# A minibinder against a Sulfobacillus thioredoxin family protein

The starting design was an 86-residue minibinder that laid its β-sheet against a thioredoxin family protein from Sulfobacillus harzensis.

Target: MPENFLAMPDVVLDFWAPWCRPCRALAPIVERWEQDGLVPVIRINVDQNPEAAGQFGVQGLPTLIHLRQGQEVGRATGQRPEPELKRALNLS

Starting binder: QSPEEIEALERMVERVRESGEGSIELRVVKYETEEDGEKVVRYAFVAYDYKNDAVLIRIKFEDEDDVDEFAEELGLRPKKDYVVVD

Backbone model:
């Protein structure tokens, strides 16, 4: 992986692809989280990073994975209402 | 595209045809992407999960005729047994 997100104390990984239409709907929500300072976000294009998708067991897109100190503390698959995403990701 | 991804999509197509209903819909997505610094148009045959609003499996093609041939090999009628979106 080109980025060292496992060393970050707090991060959300956003697995997406250009052919994934639900990913387009999710993008503004995740972007706002980053702009509001809720959590840093790293966007991972699965066509360009297939090994990362495999490493995290990503089977559907979009998939968001919340890491704290390199440990998965939550994940959400699919475009869903923001409150459901936050609960699945353990974001407060 | 890996042989495992092709087999997975083939199995998904068969399940959709057998059930006739479920949360899975077959779609073709026409999309723009960047390859070697150039913008290109590609096509993805996908399995879309209505329940979770998620894309589960895809096979990529460079043009629409290849998609039509693939669909016919699976026993699907091009543009009849799936929707095309962009």
């Amino acid at each position: 992986m080109p980025e060292n997100f496992l060393a970050m104390p707090d991060v959300v990984l956003d697995f997406w692809a250009p052919w994934c239409r639900p990913c387009r709907a999710l993008a503004p929500i995740v972007e706002r989280w980053e702009q509001d300072g809720l959590v840093p976000v790293i966007r991972i294009n699965v066509d360009q990073n297939p090994e990362a998708a495999g490493q995290f067991g990503v089977q559907g897109l979009p998939t968001l994975i919340h890491l704290r100190q390199g440990q998965e503390v939550g994940r959400a698959t699919g475009q869903r209402p923001e409150p459901e995403l936050k609960r699945a990701l353990n974001l407060s | 595209q890996s042989p495992e991804e092709i087999e997975a999509l083939e199995r998904m197509v068969e399940r959709v045809r057998e059930s006739g209903e479920g949360s899975i819909e077959l779609r073709v997505v026409k999309y723009e992407t960047e390859e070697d610094g150039e913008k290109v148009v590609r096509y993805a045959f996908v399995a879309y999960d209505y329940k979770n609003d998620a894309v589960l499996i895809r096979i990529k093609f460079e043009d629409e005729d290849d998609v039509d041939e693939f669909a016919e090999e699976l026993g699907l009628r091009p543009k009849k047994d799936y929707v095309v979106v962009d």

Binder residues V29, Y31, A44, V55 and R58 gathered around target W19, while binder Y48 rested on target P22. The binder's third strand made backbone hydrogen bonds to target L61 and Q79, and its R58 and K60 formed salt bridges with target D47. All structures and binding effects here were computed, not observed.

## The third strand and its neighbours

The first variant was D53N+A54T+V55A. Binder D53 had touched target P22 and Q79, A54 had made only glancing contacts, and V55 had lain against target W19, C20 and P22. Predicted affinity improved, and this became the current lead. Both backbone bonds survived, N53 added hydrogen bonds to target Q79, and T54 met target G60. An amide can donate hydrogen bonds where a carboxylate cannot, which may have helped, though the edits were not separated.

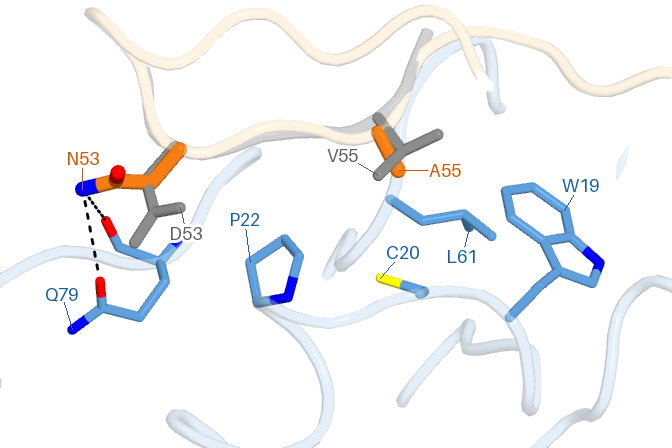
V55A and D53N near target W19, C20, P22, L61 and Q79, with old side chains gray, new ones orange and the target blue. The close-ups each come from a single predicted structure, whose polar contacts are dashed; the description keeps to bonds found in a majority of the models.

In E32Q+A55K+R58E, binder E32 had grazed target P18, A55 had sat against target W19 and C20, and R58 had bridged to target D47. The prediction was sharply down, with no reliable docking. A lysine in a nonpolar site and an acid facing D47 were both plausible causes.

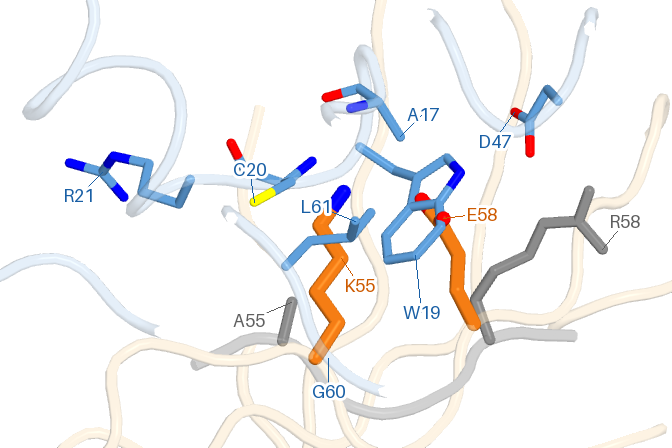
A55K and R58E laid onto the earlier pose, near target W19, C20 and D47.

V29I+N53D+A55L enlarged binder V29 and A55, both touching target W19, and replaced the amide bonded to target Q79. Against the current lead, its modelled binding was judged far worse. No convincing complex emerged, perhaps reflecting crowding near W19 and the lost hydrogen-bond donor.

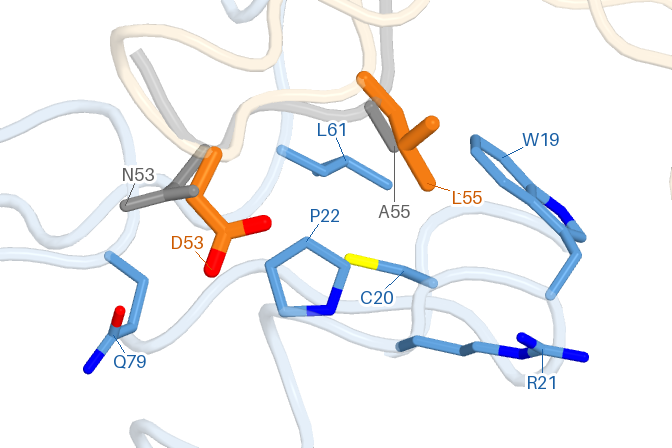
A55L and N53D near target W19, C20, P22 and Q79.

## The sheet over target W19 and P22

V29Q+E34R+V85L altered binder V29, on target W19; E34, hydrogen-bonded through backbone to target Q48; and V85, by now only brushing target R21. Computed affinity declined steeply. Q29 still touched W19, R34 lost the bond, and L85 gained nothing. A polar amide may have been a poor partner for the tryptophan ring.

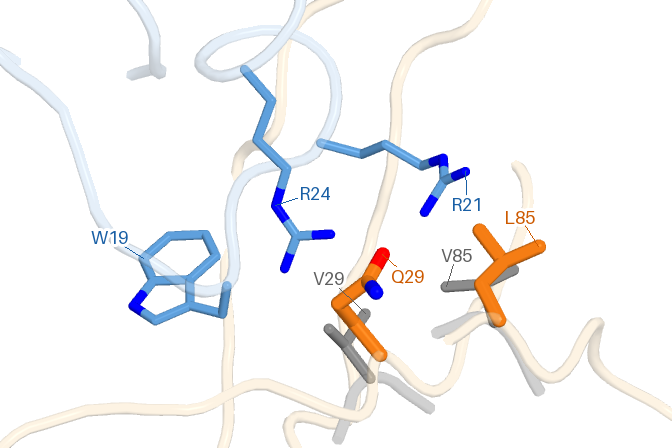
V29Q and V85L near target W19, R21 and R24.

Y48V alone replaced the binder tyrosine resting on target P22. The call was a large drop in predicted binding. Valine made no lasting target contact. Aromatic rings stack well against proline, and the shorter side chain probably could not reach it.

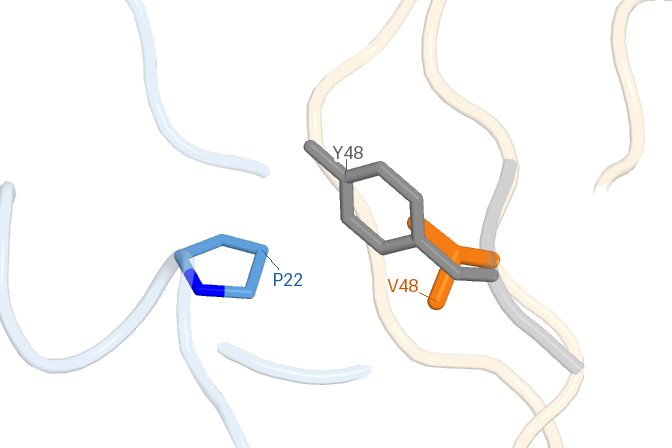
Y48V beside target P22.

In V46N+R58P+E73R, binder V46 and R58 had touched target W19, R58 had also paired with target D47, and E73 lay off the interface. Modelled binding was judged about equivalent, and the current lead stayed. N46 nearly let go of W19 and the salt bridge vanished, but P58 kept to the ring. Binder I57 joined it and formed a backbone bond with target Q59, possibly offsetting the losses.

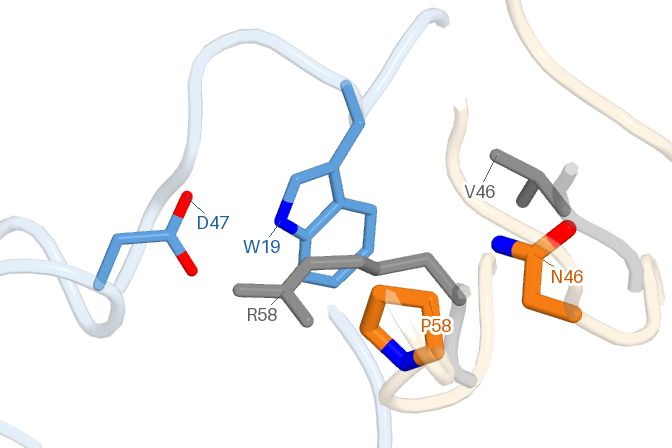
R58P and V46N near target W19 and D47.

## The polar rim and target Q59

E32M+E34F+N53L+R58K changed binder residues that had met target P18, Q48, Q79, and W19 with D47, respectively. Predicted affinity fell heavily, and the binder found no dependable placement. Leucine could not supply the side-chain hydrogen bonds of N53, one possible cause among several.

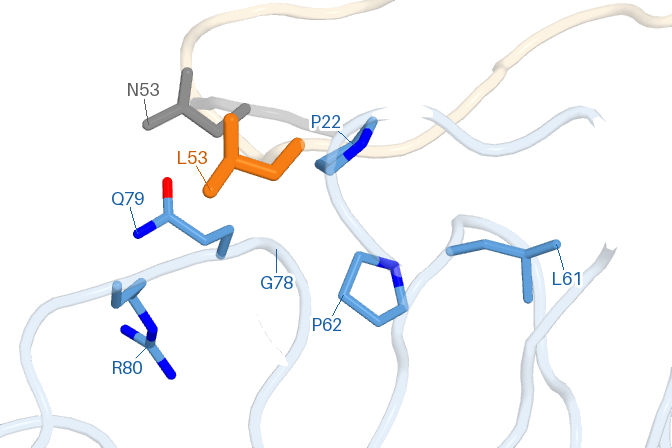
N53L laid onto the earlier pose, near target P22, G78 and Q79.

L56R changed only a binder leucine that skimmed target Q59 and G60. The computed call was down. The arginine made similarly faint contacts, while binder T54 picked up target T77 and binder A55 reached target P22. These contacts did not explain the decline.

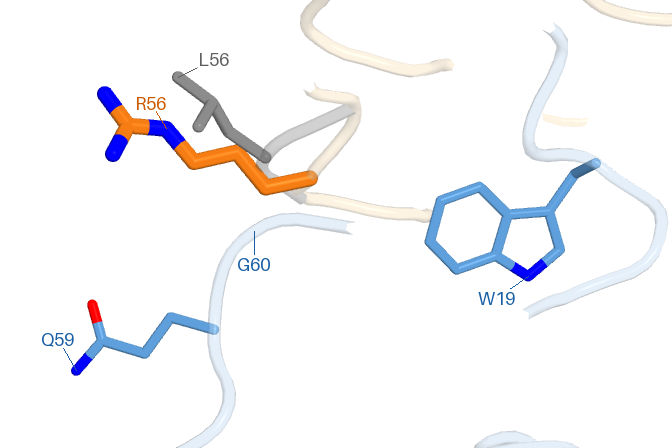
L56R near target W19, Q59 and G60.

In E34L+N52E+R58F, binder E34 had bonded to target Q48, N52 had grazed target G78 and Q79, and R58 had engaged target W19 and D47. Binding was predicted to be worse than the current lead's. E52 gained a salt bridge to target R80, but L34 and F58 lost touch with the target. One exposed ion pair apparently could not make up for that.

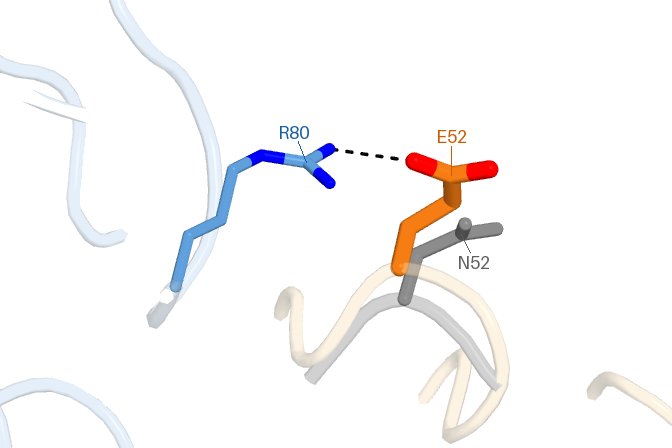
N52E beside target R80.

E34L+Y48E+N53E+L56W replaced the binder residues at target Q48, P22, Q79 and Q59, in that order. Expected affinity declined. E48 traded P22 for a salt bridge with target R21, E53 kept only the backbone-to-backbone bond among its hydrogen bonds to Q79, and W56 hardly engaged. Again, a new charge pair seemed a poor exchange for the lost contacts.

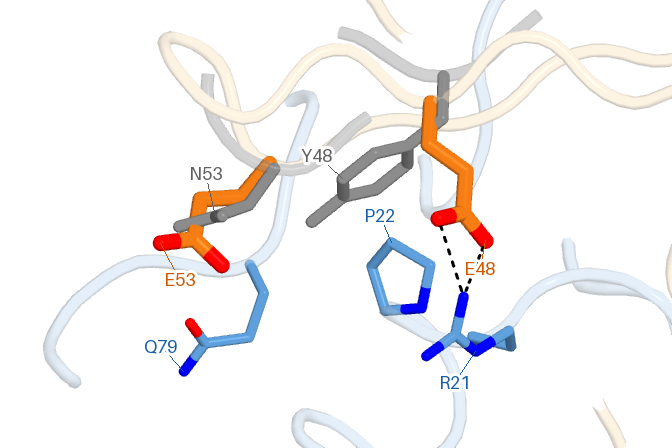
N53E and Y48E near target R21, P22 and Q79.

In V28L+L56R+I57G+R58P, binder V28 and I57 had held no stable target contact, L56 had skimmed target Q59 and G60, and R58 had engaged target W19 and D47. Predicted binding was up, making this the current lead. R56 now settled against Q59 and G60, P58 lay on W19, and binder K60 bridged to D47. Binder T54 gained target T77, and binder A55 gained target P22. Since L56R alone had hurt, context evidently mattered; the glycine and proline may have reshaped the loop to seat the arginine.

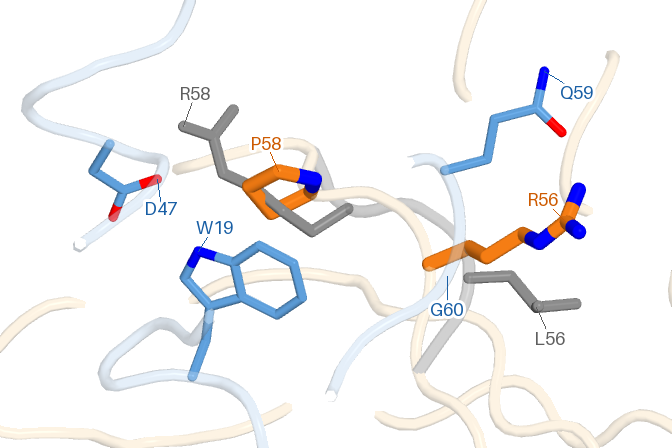
L56R and R58P near target W19, D47, Q59 and G60.

## The strand against target C20 and L61

In E34R+A55L+K60R, binder E34 had by then only brushed target Q48, A55 had nestled against target C20 and P22 while bonded to target L61, and K60 had paired with target D47. The variant was judged far worse in modelled binding. The binder docked differently, with L55 backbone-bonded to target Q59 and R60 paired with target E51. Leucine may have fitted the original site poorly.

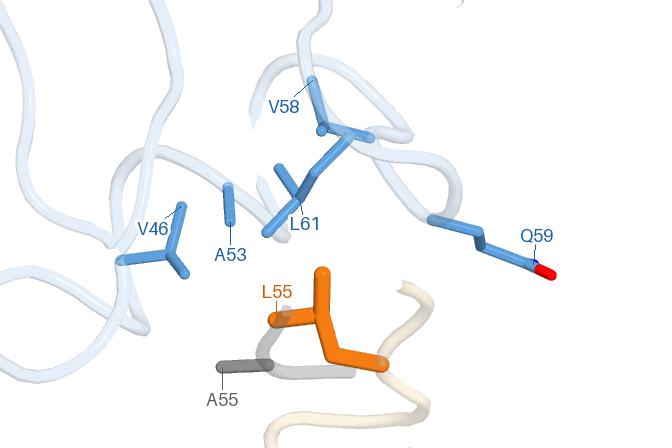
A55L near target Q59 and L61, with the old binder laid onto the new pose.

V29A+V46L+A55M+R56Q altered binder V29 and V46 on target W19, A55 on target C20 and P22, and R56 on target Q59 and G60. Computed affinity dropped steeply. The pose changed: L46 met target P50, M55 bonded to target Q59, and Q56 lost contact. Disturbing the W19 cluster and the strand together probably cost the original fit.

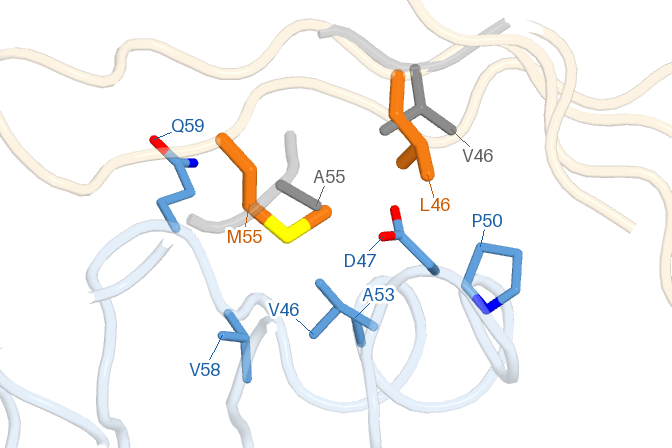
A55M and V46L near target P50, A53 and Q59, with the old binder laid onto the new pose.

In N52L+T54S+A55I+R56E, binder N52 had hovered near target Q79, T54 had touched target G60 and T77, and A55 and R56 sat as before. The prediction was essentially flat, so the current lead remained. I55 kept the bond to target L61 and covered target W19, C20 and P22, perhaps compensating for looser contacts at S54 and E56. Size alone therefore did not govern position 55; a β-branched shape, well suited to strands, could be accommodated.

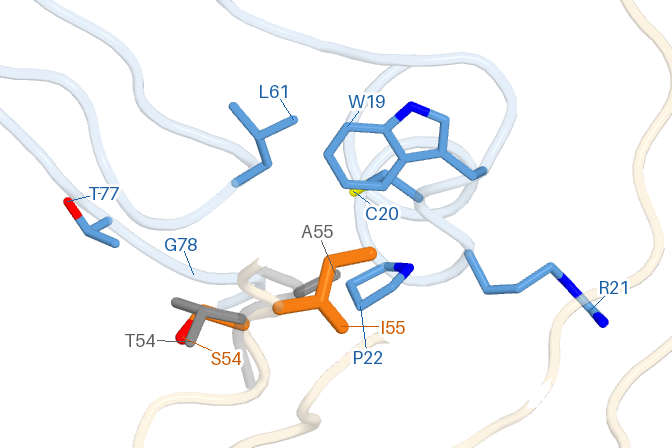
A55I and T54S near target W19, C20, P22, L61 and T77.

Y31W+T54N+A55V+D86R changed binder Y31 on target P18 and W19, T54 on target G60 and T77, A55 on target C20 and P22, and D86, hydrogen-bonded through backbone to target R21. Predicted binding was judged far worse. In a different pose, N54 and V55 moved to target Q59, W31 left W19, and R86 lost contact. Valine had fitted position 55 at the start, so suspicion fell more on the other edits.

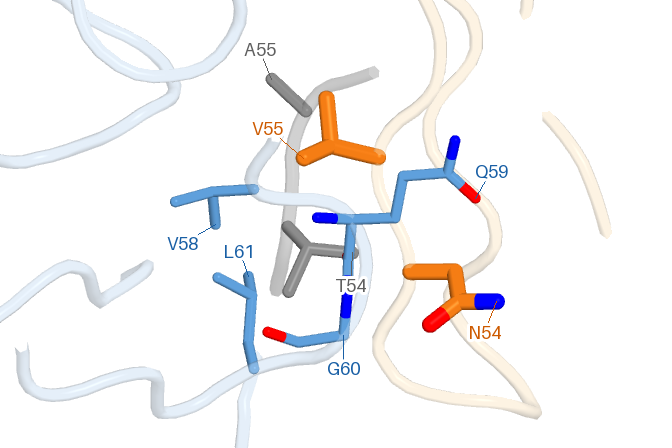
A55V and T54N near target Q59, G60 and L61, with the old binder laid onto the new pose.

In R27K+V29P+N52D+A55P, binder R27 and N52 had been peripheral, V29 had touched target W19, and A55 had been backbone-bonded to target L61. Expected affinity plunged, and no credible complex formed. Proline lacks a backbone NH, so placing it in these strands likely disrupted both the sheet and the pairing with L61.

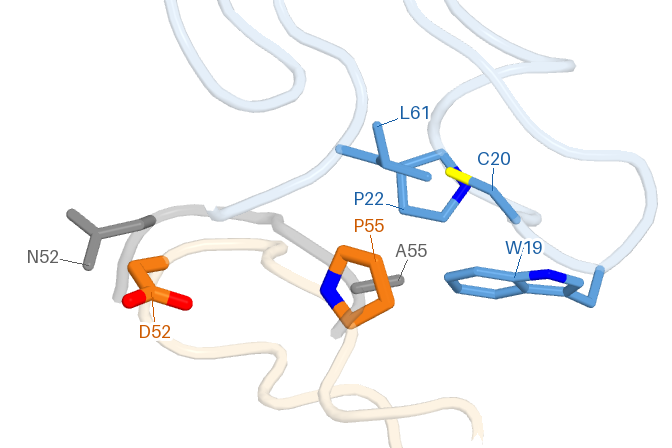
A55P and N52D near target W19, C20, P22 and L61.

## The helix behind the interface

F70I replaced a phenylalanine in the binder's second helix that had no stable target contact. The computed call was up, and it became the current lead. Isoleucine stayed clear of the target too, so contacts did not explain the gain; a change in the binder's internal packing was one possibility.

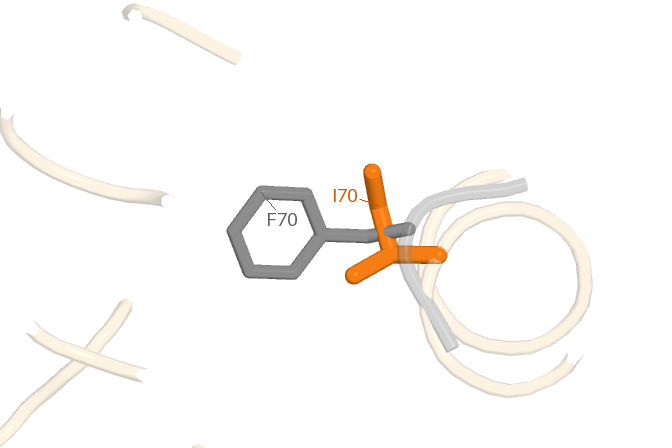
F70I, with no target residue close enough to be drawn.

## What the target asks of a binder

The best design carried V28L+D53N+A54T+V55A+L56R+I57G+R58P+F70I. Its predicted binding was far better than the start's, and its interface was modelled with confidence.

Final binder: QSPEEIEALERMVERVRESGEGSIELRLVKYETEEDGEKVVRYAFVAYDYKNNTARGPIKFEDEDDVDEIAEELGLRPKKDYVVVD

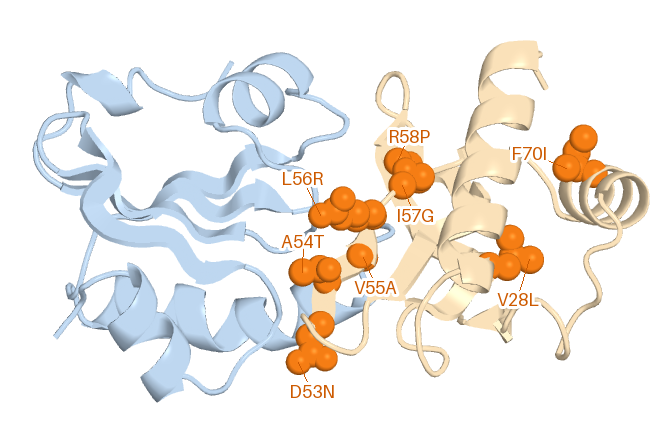
The final complex, with the target pale blue, the binder pale orange and side chains differing from the start as orange spheres.

The predictions favored a largely nonpolar cradle for target W19, built from binder V29, Y31, V46 and P58, and an aromatic ring at binder position 48 over target P22. They also favored a strand backbone-bonded to target L61 and Q79, with asparagine at binder position 53, threonine at 54, and alanine or a β-branched hydrophobic residue at 55. At the edges, binder K60 paired with target D47, and the binder's tail met target R21. Binder R56 was favored only alongside the edits that included G57 and P58.

The predictions argued against shortening binder Y48, putting proline into the contacting strands, or trading established contacts for peripheral salt bridges. Variants with lysine, leucine or methionine at binder position 55 all lost the original pose, although each carried other edits too.